# A nanobody against a Flavobacteriaceae lipocalin

The target is a lipocalin family protein from Flavobacteriaceae, or possibly one domain of it. The site lies mostly on strands and loops rich in tyrosine, leucine and acidic residues.

Target sequence: MRKTFTYFFALFFLFISCSTDSETPEENPEDTVSLIGTWYFILYLDDEGEEPATECDGKDYLTFKEDGSFDYGYHYIVGQECENTGGNQTGAWSYITDKVIELDYGNNDTYEVPFSIEDNVLTLTLDEGEGEYQEKYEKEE

Starting nanobody (VHH), 115 residues: QVQLVESGGGLVQAGGSLRLSCAASGFLPGIRKMAWYRQAPGKEREWVAAIRVDTGRKKYADSVKGRFTISRDNAKNTVYLQMNSLKPEDTAVYYCYVSTLRPYWGQGTQVTVSA

Modelled complex:
């Protein structure tokens, strides 16, 4: 009895994954926010909840460029001062899929990062063995 | 470029204590979290504890809560794991982990807890 109903799921799930991704309106520039541009850190999220950016790490940024480079800068408290650690840095990026980017920090050290964009918020999904956590960034405007 | 070096492992009797250290050289900007993981022989690596860099928020696996304490040096280059009331099931290689937009792992330090 229950095994027969499984076949209905198989039929439906197959077609949903194929057609939506290949021709979605989300690739329309007028209806989607581009990854290209500058994004500021706003939120850390894991299975125990949310941690908003502090005054210091809220200055952290990612800038994705059309030429496949990205610039980034990070800040954290050293003593009592917010320091830009290492100054501005440049790496390379590319799409692996429309939902996954590859970041290259140099020396062929690459990392694949699932991402999504909704309402000017970039979400990066990171895995550290305890489960996934997310970092959210807001586009500069 | 980034090197994470763990130390402080060793052999200890059950009920004893050890303090692990992880020193980072060539720290990359953008560290969000530092953590400890462990892997027993024939088992998958498991998360033990983490500390959020800017907020100091600490998290622990249920199996170590109340016995282990993660902390970070004020200079922010070193993370520690104080392990108290050790049990034989805590026997593992302990790895330091640093989270940026990419992971960095240390080489591991052996902790062996004898009955």
């Amino acid at each position: 009895m229950r095994k027969t109903f499984t076949y209905f799921f198989a039929l439906f799930f197959l077609f949903i994954s194929c057609s939506t991704d290949s021709e979605t309106p989300e690739e329309n520039p007028e209806d989607t926010v581009s990854l290209i541009g500058t994004w500021y850190f706003i939120l850390y999220l894991d299975d125990e909840g949310e941690e908003p950016a502090t005054e210091c790490d809220g200055k952290d940024y990612l800038t994705f460029k059309e030429d496949g480079s990205f610039d980034y800068g990070y800040h954290y408290i050293v003593g009592q001062e917010c320091e830009n650690t290492g100054g501005n840095q440049t790496g390379a990026w590319s799409y692996i899929t429309d939902k996954v980017i590859e970041l290259d920090y140099g020396n062929n050290d690459t990392y694949e990062v699932p991402f999504s964009i909704e309402d000017n918020v970039l979400t990066l999904t990171l895995d550290e063995g305890e489960g996934e956590y997310q970092e959210k960034y807001e586009k500069e405007e | 470029q980034v090197q994470l070096v763990e130390s402080g492992g060793g052999l200890v009797q059950a009920g004893g204590s050890l303090r692990l250290s992880c020193a980072a050289s060539g720290f990359l900007p953008g560290i969000r979290k530092m953590a400890w993981y462990r892997q027993a022989p024939g088992k998958e690596r498991e998360w033990v504890a983490a500390i959020r860099v800017d907020t100091g928020r600490k998290k622990y696996a249920d199996s170590v809560k109340g016995r282990f304490t993660i902390s970070r040096d004020n200079a922010k280059n070193t993370v520690y794991l104080q392990m108290n009331s050790l049990k034989p099931e805590d026997t593992a290689v302990y790895y330091c982990y640093v989270s940026t937009l990419r992971p960095y792992w240390g080489q591991g330090t052996q902790v062996t807890v004898s009955a």

All structures and binding effects described here are computed, and none has been measured. Residues are numbered sequentially along each chain, without an antibody scheme. Edits always change the binder, either in its framework or in its recognition loops, CDR1, CDR2 and CDR3. Each trial builds on the running best, initially the starting nanobody.

## CDR3 and its neighbouring loops

Trial 1. Where does the CDR3 variant with p.Ser99Arg and p.Arg102Leu land relative to the running best?

Prediction: Below it, so neither edit is kept. Beforehand, Ser99 hydrogen-bonds to target Tyr133, while Arg102 lies against target Tyr105 and Tyr111 and forms a salt bridge with Asp109. Leucine cannot supply that charge pairing, but the variant has no reliable modelled placement, and the two edits cannot be judged separately.

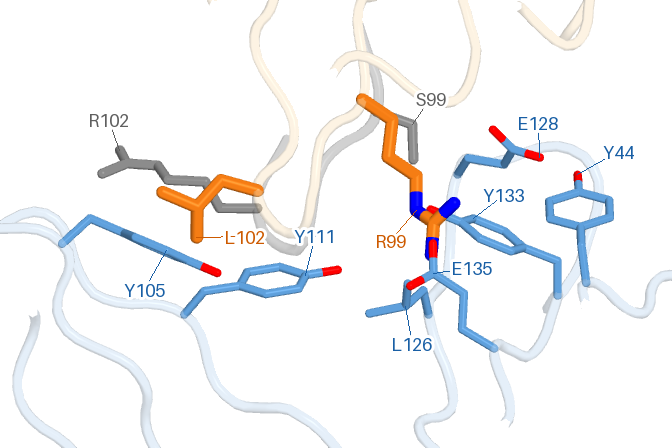
Edits p.Ser99Arg and p.Arg102Leu are overlaid on the earlier design's pose, with old side chains gray, new ones orange, and target residues, including Tyr105, Tyr111 and Tyr133, blue. Each close-up shows one of several predicted models, with close polar atoms joined by dashes; only those that persist from model to model count as bonds in the text.

Trial 2. Would p.Ile31Val in CDR1 and p.Thr100Asn in CDR3 hurt how this binder sticks to the target?

Prediction: No, they should help, and both carry forward. Thr100 only grazes target Leu126 and Tyr133, whereas Asn100 hydrogen-bonds to target Tyr74. Val31 brushes that same tyrosine, where Ile31 has no consistent partner. Binder Asn77 also gains a hydrogen bond to target Tyr76. These new bonds may explain the pair's advantage.

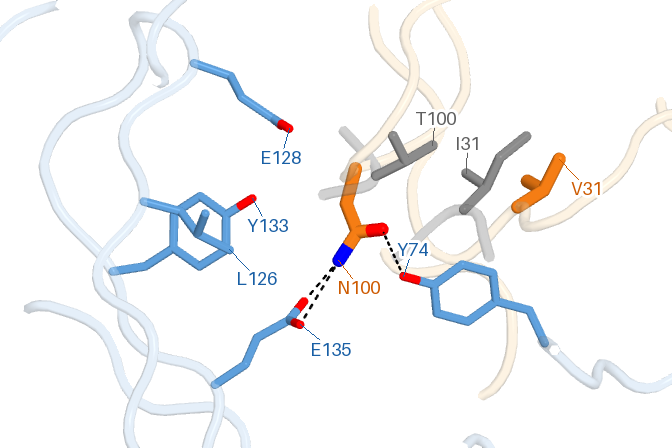
Edits p.Ile31Val and p.Thr100Asn with target Tyr74, Leu126 and Tyr133.

Trial 3. Is the variant with p.Asp54Met in CDR2 and p.Leu101Phe in CDR3 an improvement over the running best?

Prediction: No, it is a step backward. Met54 removes a negative charge beside target Asp57 but gives up a hydrogen bond to target Thr54. Phe101 keeps leucine's contact with target Leu62 and trades Leu126 for Tyr72, Tyr74 and Tyr105. Binder Arg52 also loses its salt bridge to target Asp57. The added aromatic packing apparently does not repay the losses, though either edit could be responsible.

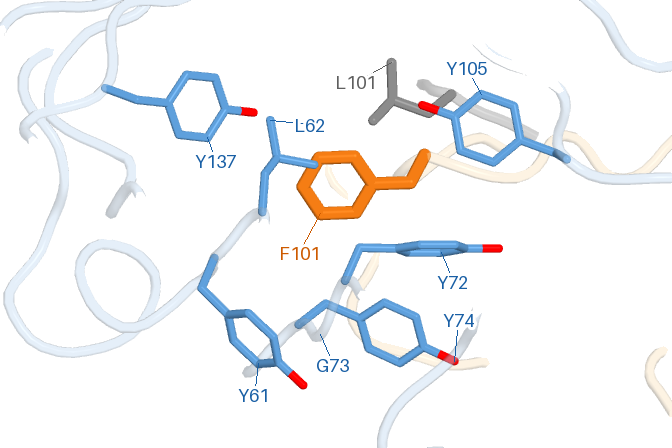
Edit p.Leu101Phe with target Leu62, Tyr72, Tyr74 and Tyr105.

Trial 4. Does p.Leu101Trp strengthen, weaken or preserve binding?

Prediction: It weakens binding greatly, by this estimate. Leu101 nestles against target Leu62 and Leu126, whereas the tryptophan variant cannot be placed with confidence. The double ring is probably too bulky for this hydrophobic spot.

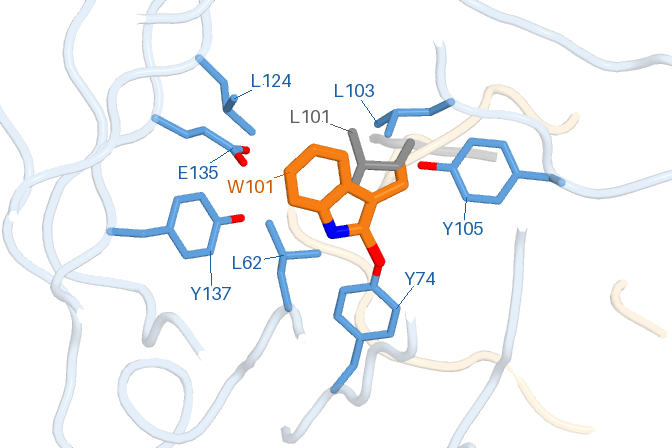
Edit p.Leu101Trp with target Leu62, Leu103 and Leu124.

Trial 5. Where does the p.Leu101Gln variant land relative to the running best?

Prediction: Far below it, so Leu101 stays. Again no dependable arrangement emerges. Glutamine is close to leucine in size, which suggests that polarity matters too: burying an amide against the target's leucines would cost it hydrogen bonds to water.

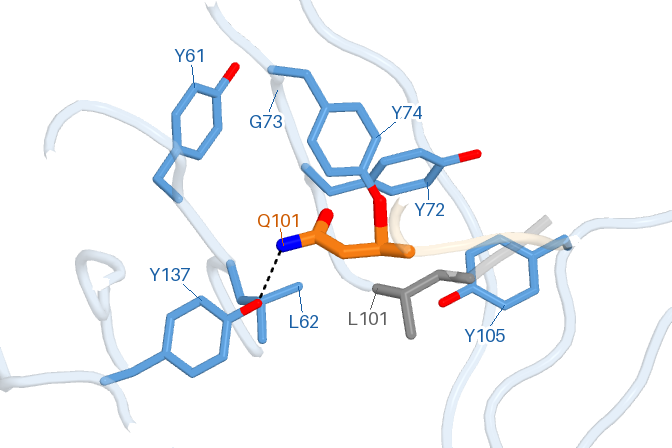
Edit p.Leu101Gln with target Leu62, Tyr72 and Tyr74.

Trial 6. Would p.Pro103His in CDR3 hurt the binder's hold on the target?

Prediction: No, it should actually help, and it joins the running best. Both proline and histidine rest against target Tyr111. Elsewhere, the backbone of binder Leu101 gains a hydrogen bond to target Tyr105, and binder Tyr37 settles against target Glu128. Replacing the rigid proline may let the loop seat itself better.

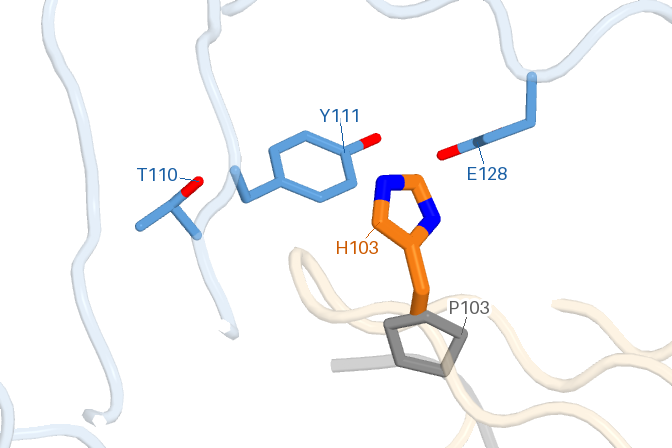
Edit p.Pro103His with target Thr110, Tyr111 and Glu128.

Trial 7. Is the p.Ser99Ile variant an improvement over the running best?

Prediction: No, it is a setback, and serine stays. Ser99 hydrogen-bonds to target Glu128 and Tyr133, while isoleucine merely leans on Glu128. Binder Lys33 also loses its salt bridge to that glutamate. A wholly nonpolar side chain seems a poor neighbour for the charged group.

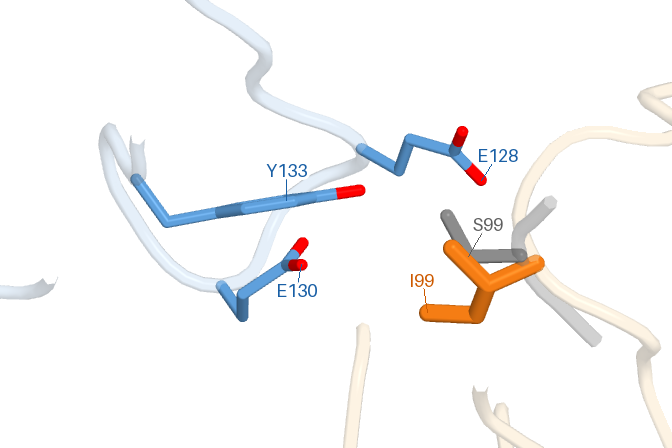
Edit p.Ser99Ile with target Glu128, Glu130 and Tyr133.

## The CDR1 and CDR2 side of the interface

Trial 8. Do p.Phe27Met and p.Arg32Gln, both in CDR1, strengthen, weaken or preserve binding?

Prediction: They weaken it sharply, by this estimate. Phe27 only skims target Thr85 and Gly86. Arg32, however, forms salt bridges with target Asp60 and Glu135, hydrogen-bonds to Tyr137 and lies against Phe41. Losing arginine's charge and reach is the likelier cause, but the edits come together and the variant's placement is uncertain.

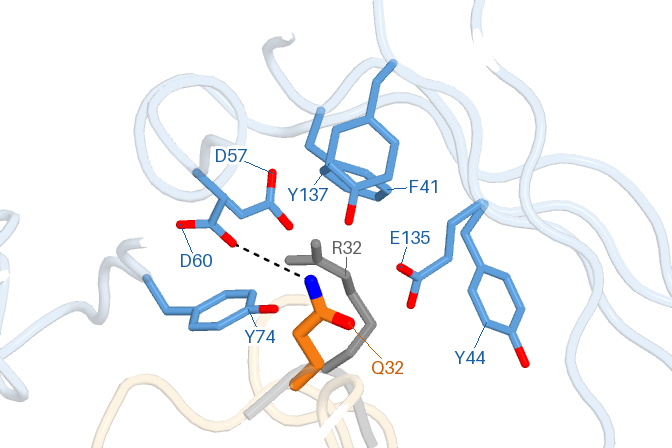
Edit p.Arg32Gln with target Phe41, Asp60, Glu135 and Tyr137.

Trial 9. Where does the CDR1 variant with p.Leu28Phe and p.Arg32Tyr land relative to the running best?

Prediction: Far below it. No trustworthy complex emerges, so the new contacts are unknown. Tyrosine cannot replace the salt bridges of Arg32, although changing Leu28, which rests on target Tyr76, may also contribute.

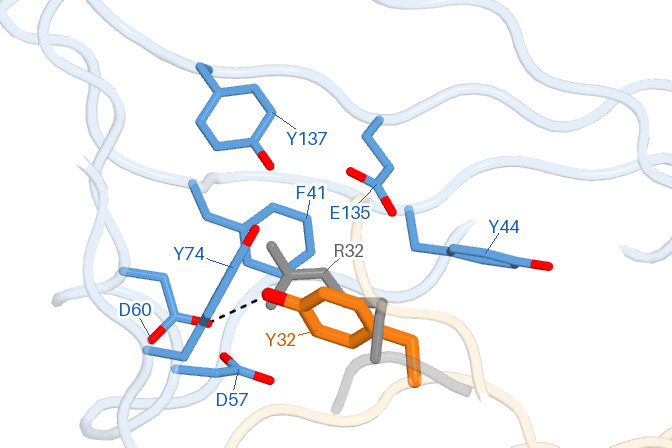
Edit p.Arg32Tyr with target Phe41, Asp60 and Glu135.

Trial 10. Would p.Asp54Ser and p.Thr55Ser in CDR2 hurt how the binder sticks?

Prediction: No, they should help, and both are kept. Asp54 holds a negative charge near target Asp57, whereas neutral Ser54 hydrogen-bonds to it. Ser55 preserves threonine's hydrogen bond to target Glu51, and binder Lys59 gains a salt bridge to target Asp46. Turning repulsion into a hydrogen bond, which Met54 does not achieve in trial 3, is a plausible reason, though neither serine is tested alone.

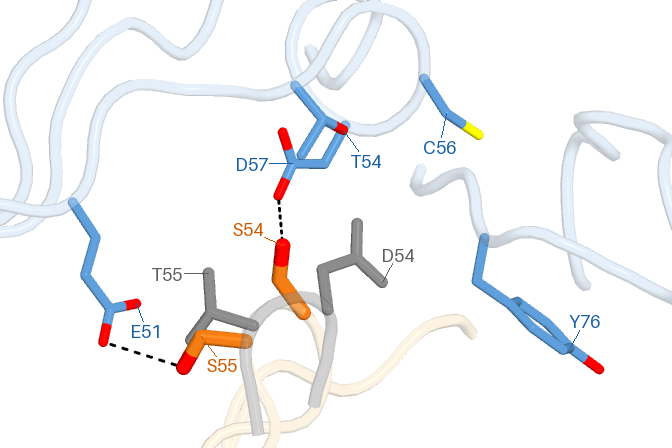
Edits p.Asp54Ser and p.Thr55Ser with target Glu51, Thr54 and Asp57.

Trial 11. Is the variant with p.Arg32Phe in CDR1 and p.Leu101Ala in CDR3 an improvement?

Prediction: No, it is a large step backward. Phe32 has no lasting contact in place of arginine's network. Leu101 by now touches target Leu62, Leu103, Leu124 and Leu126, while the small Ala101 meets only target Tyr105. The binder also shifts on the target, plausibly because a charged anchor and a hydrophobic one disappear together.

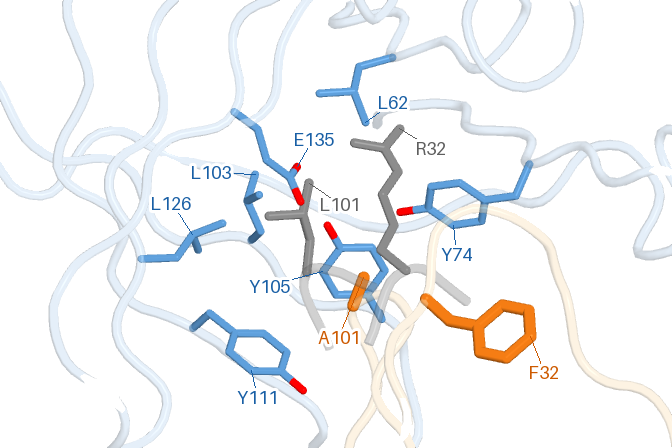
Edits p.Arg32Phe and p.Leu101Ala with target Leu62, Tyr105, Leu126 and Glu135.

Trial 12. Does p.Arg52Val in CDR2 strengthen, weaken or preserve binding?

Prediction: It weakens binding greatly, by this estimate. Arg52 lies against target Tyr44 and forms a salt bridge with Glu51. Valine touches both but carries no charge. This lone edit suggests that packing cannot stand in for the salt bridge.

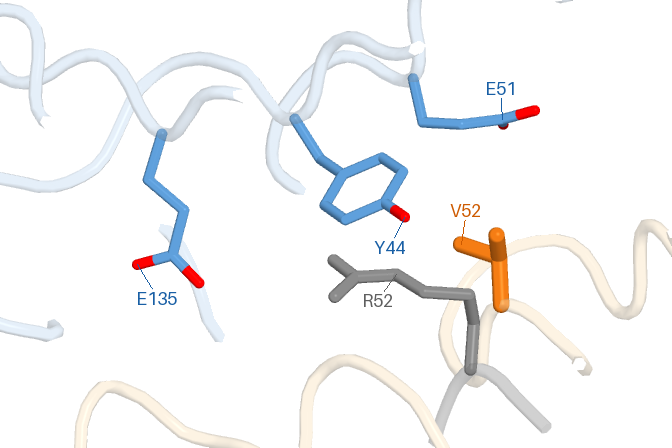
Edit p.Arg52Val with target Tyr44, Glu51 and Glu135.

Trial 13. Where does p.Lys58Thr in CDR2 land relative to the running best?

Prediction: On par, and it is not adopted. Lys58 has no regular target partner, and threonine only brushes target Glu48, so the position seems peripheral. Binder Lys59 loses its salt bridge to target Asp46 without evident cost.

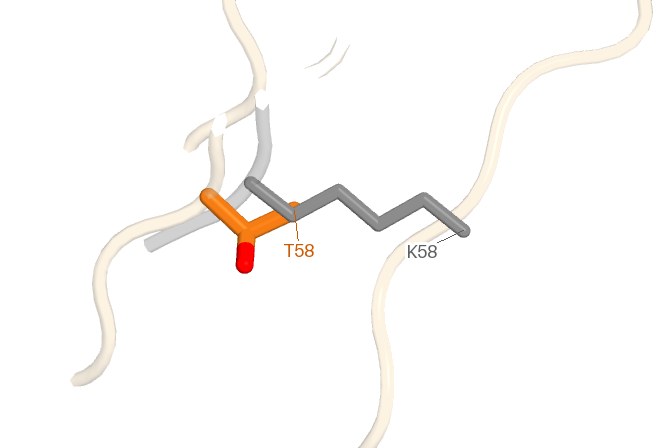
Edit p.Lys58Thr, with no target residue near enough to draw.

## Around the target's glutamates

Trial 14. Would p.Lys33Arg in CDR1 hurt the binder's hold?

Prediction: No, it likely has no real effect, and lysine stays. Lys33 forms salt bridges with target Glu128 and Glu130. Arginine keeps the first and exchanges the second for packing against target Tyr133. Either positive side chain appears to suit this acidic loop.

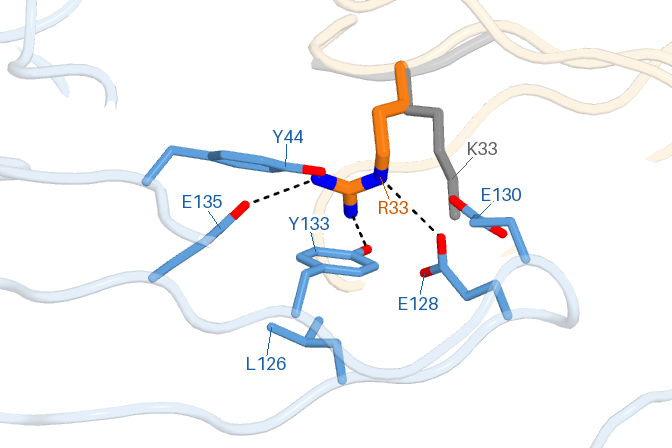
Edit p.Lys33Arg with target Glu128, Glu130 and Tyr133.

Trial 15. Is p.Tyr97Phe in CDR3 an improvement over the running best?

Prediction: Yes, it is an improvement, and it carries forward. The ring rests on target Glu128 with or without its hydroxyl. Nearby, binder His103 gains hydrogen bonds to that glutamate and, through its backbone, to target Tyr111, while binder Ser99 and Leu101 lose hydrogen bonds. The benefit may come indirectly from the loop resettling.

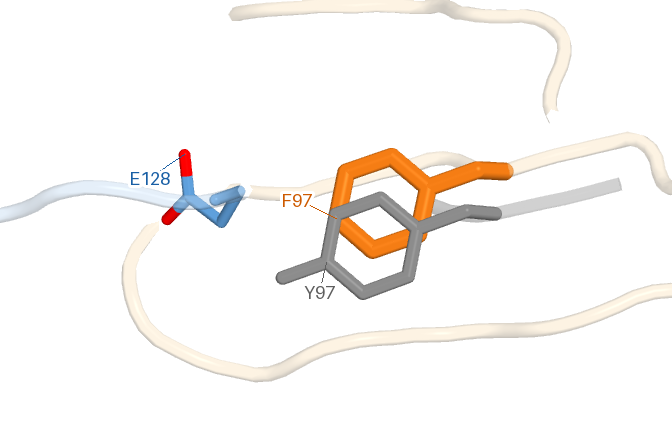
Edit p.Tyr97Phe with target Glu128.

Trial 16. Do p.Phe27Ile in CDR1 and p.Ser99Arg in CDR3 strengthen, weaken or preserve binding?

Prediction: They preserve it, by this estimate, and neither is kept. Position 27 grazes target Gly86 either way. Ser99 now scarcely reaches target Glu128, whereas Arg99 forms salt bridges with target Glu128 and Glu135 and hydrogen-bonds to Tyr133. Binder Asn100 loses its backbone bond to target Tyr74, but the contacts do not clearly explain the lack of gain. The tolerated arginine casts suspicion on p.Arg102Leu in trial 1, although the surrounding designs differ.

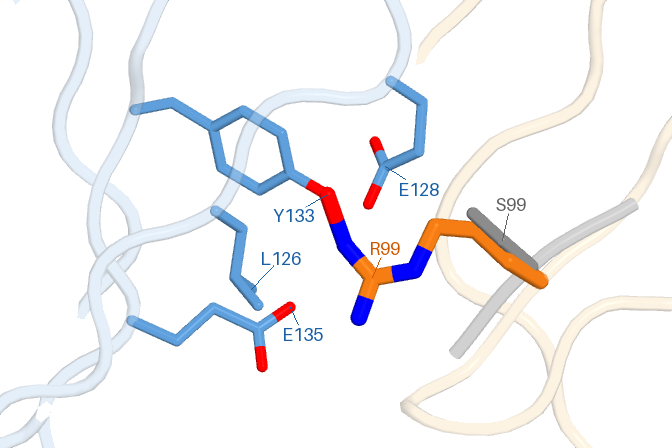
Edit p.Ser99Arg with target Glu128, Tyr133 and Glu135.

Trial 17. Where does the variant with p.Ser55Thr in CDR2 and p.Phe97Tyr in CDR3 land relative to the running best?

Prediction: Below it, so both reversions are dropped. Position 55 still hydrogen-bonds to target Glu51, and position 97 still rests on target Glu128. Elsewhere, the binder loses hydrogen bonds to target Tyr74 and Tyr76, and its Arg102 leaves target Tyr111. The result agrees with trial 15 but leaves threonine's own effect unresolved.

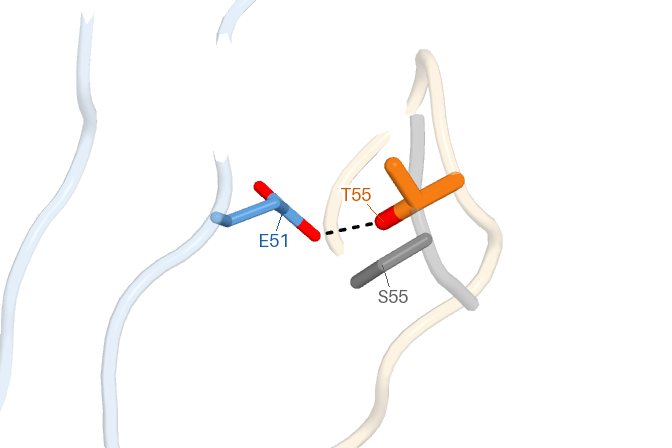
Edit p.Ser55Thr with target Glu51.

## The whole interface

The overall best design comes from trial 15 and carries p.Ile31Val, p.Asp54Ser, p.Thr55Ser, p.Tyr97Phe, p.Thr100Asn and p.Pro103His. It is predicted to bind far better than the start, with a confidently modelled interface.

Final sequence: QVQLVESGGGLVQAGGSLRLSCAASGFLPGVRKMAWYRQAPGKEREWVAAIRVSSGRKKYADSVKGRFTISRDNAKNTVYLQMNSLKPEDTAVYYCFVSNLRHYWGQGTQVTVSA

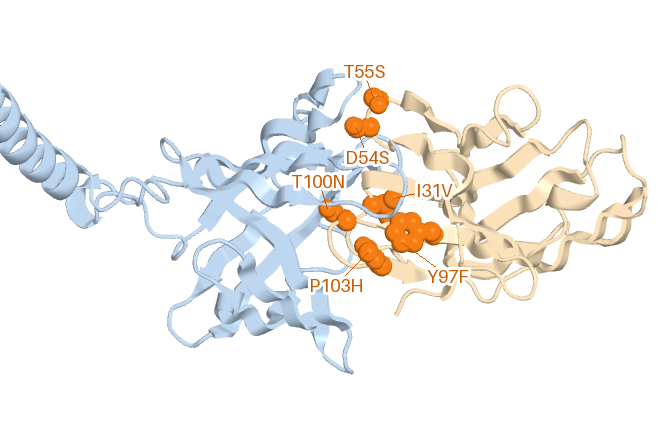
The final complex, with the target pale blue, the binder pale orange and side chains that differ from the start as orange spheres.

The predictions favor a binder that combines positive charges with one well-fitted hydrophobic side chain. Binder Arg32 pairs with target Asp60 and Glu135, Arg52 with target Glu51, and Arg102 with target Asp109, though only Arg52 is tested alone. Lysine or arginine at 33 serves target Glu128. Leucine at 101 suits the target's leucine cluster better than bulky tryptophan or polar glutamine.

Around these binder anchors, the predictions favor phenylalanine at 97, histidine at 103, Val31 together with Asn100, and serines at 54 and 55 beside the target's acids. They argue against isoleucine at 99, against resizing Leu101 or making it polar, and against removing the arginines that meet this acidic surface.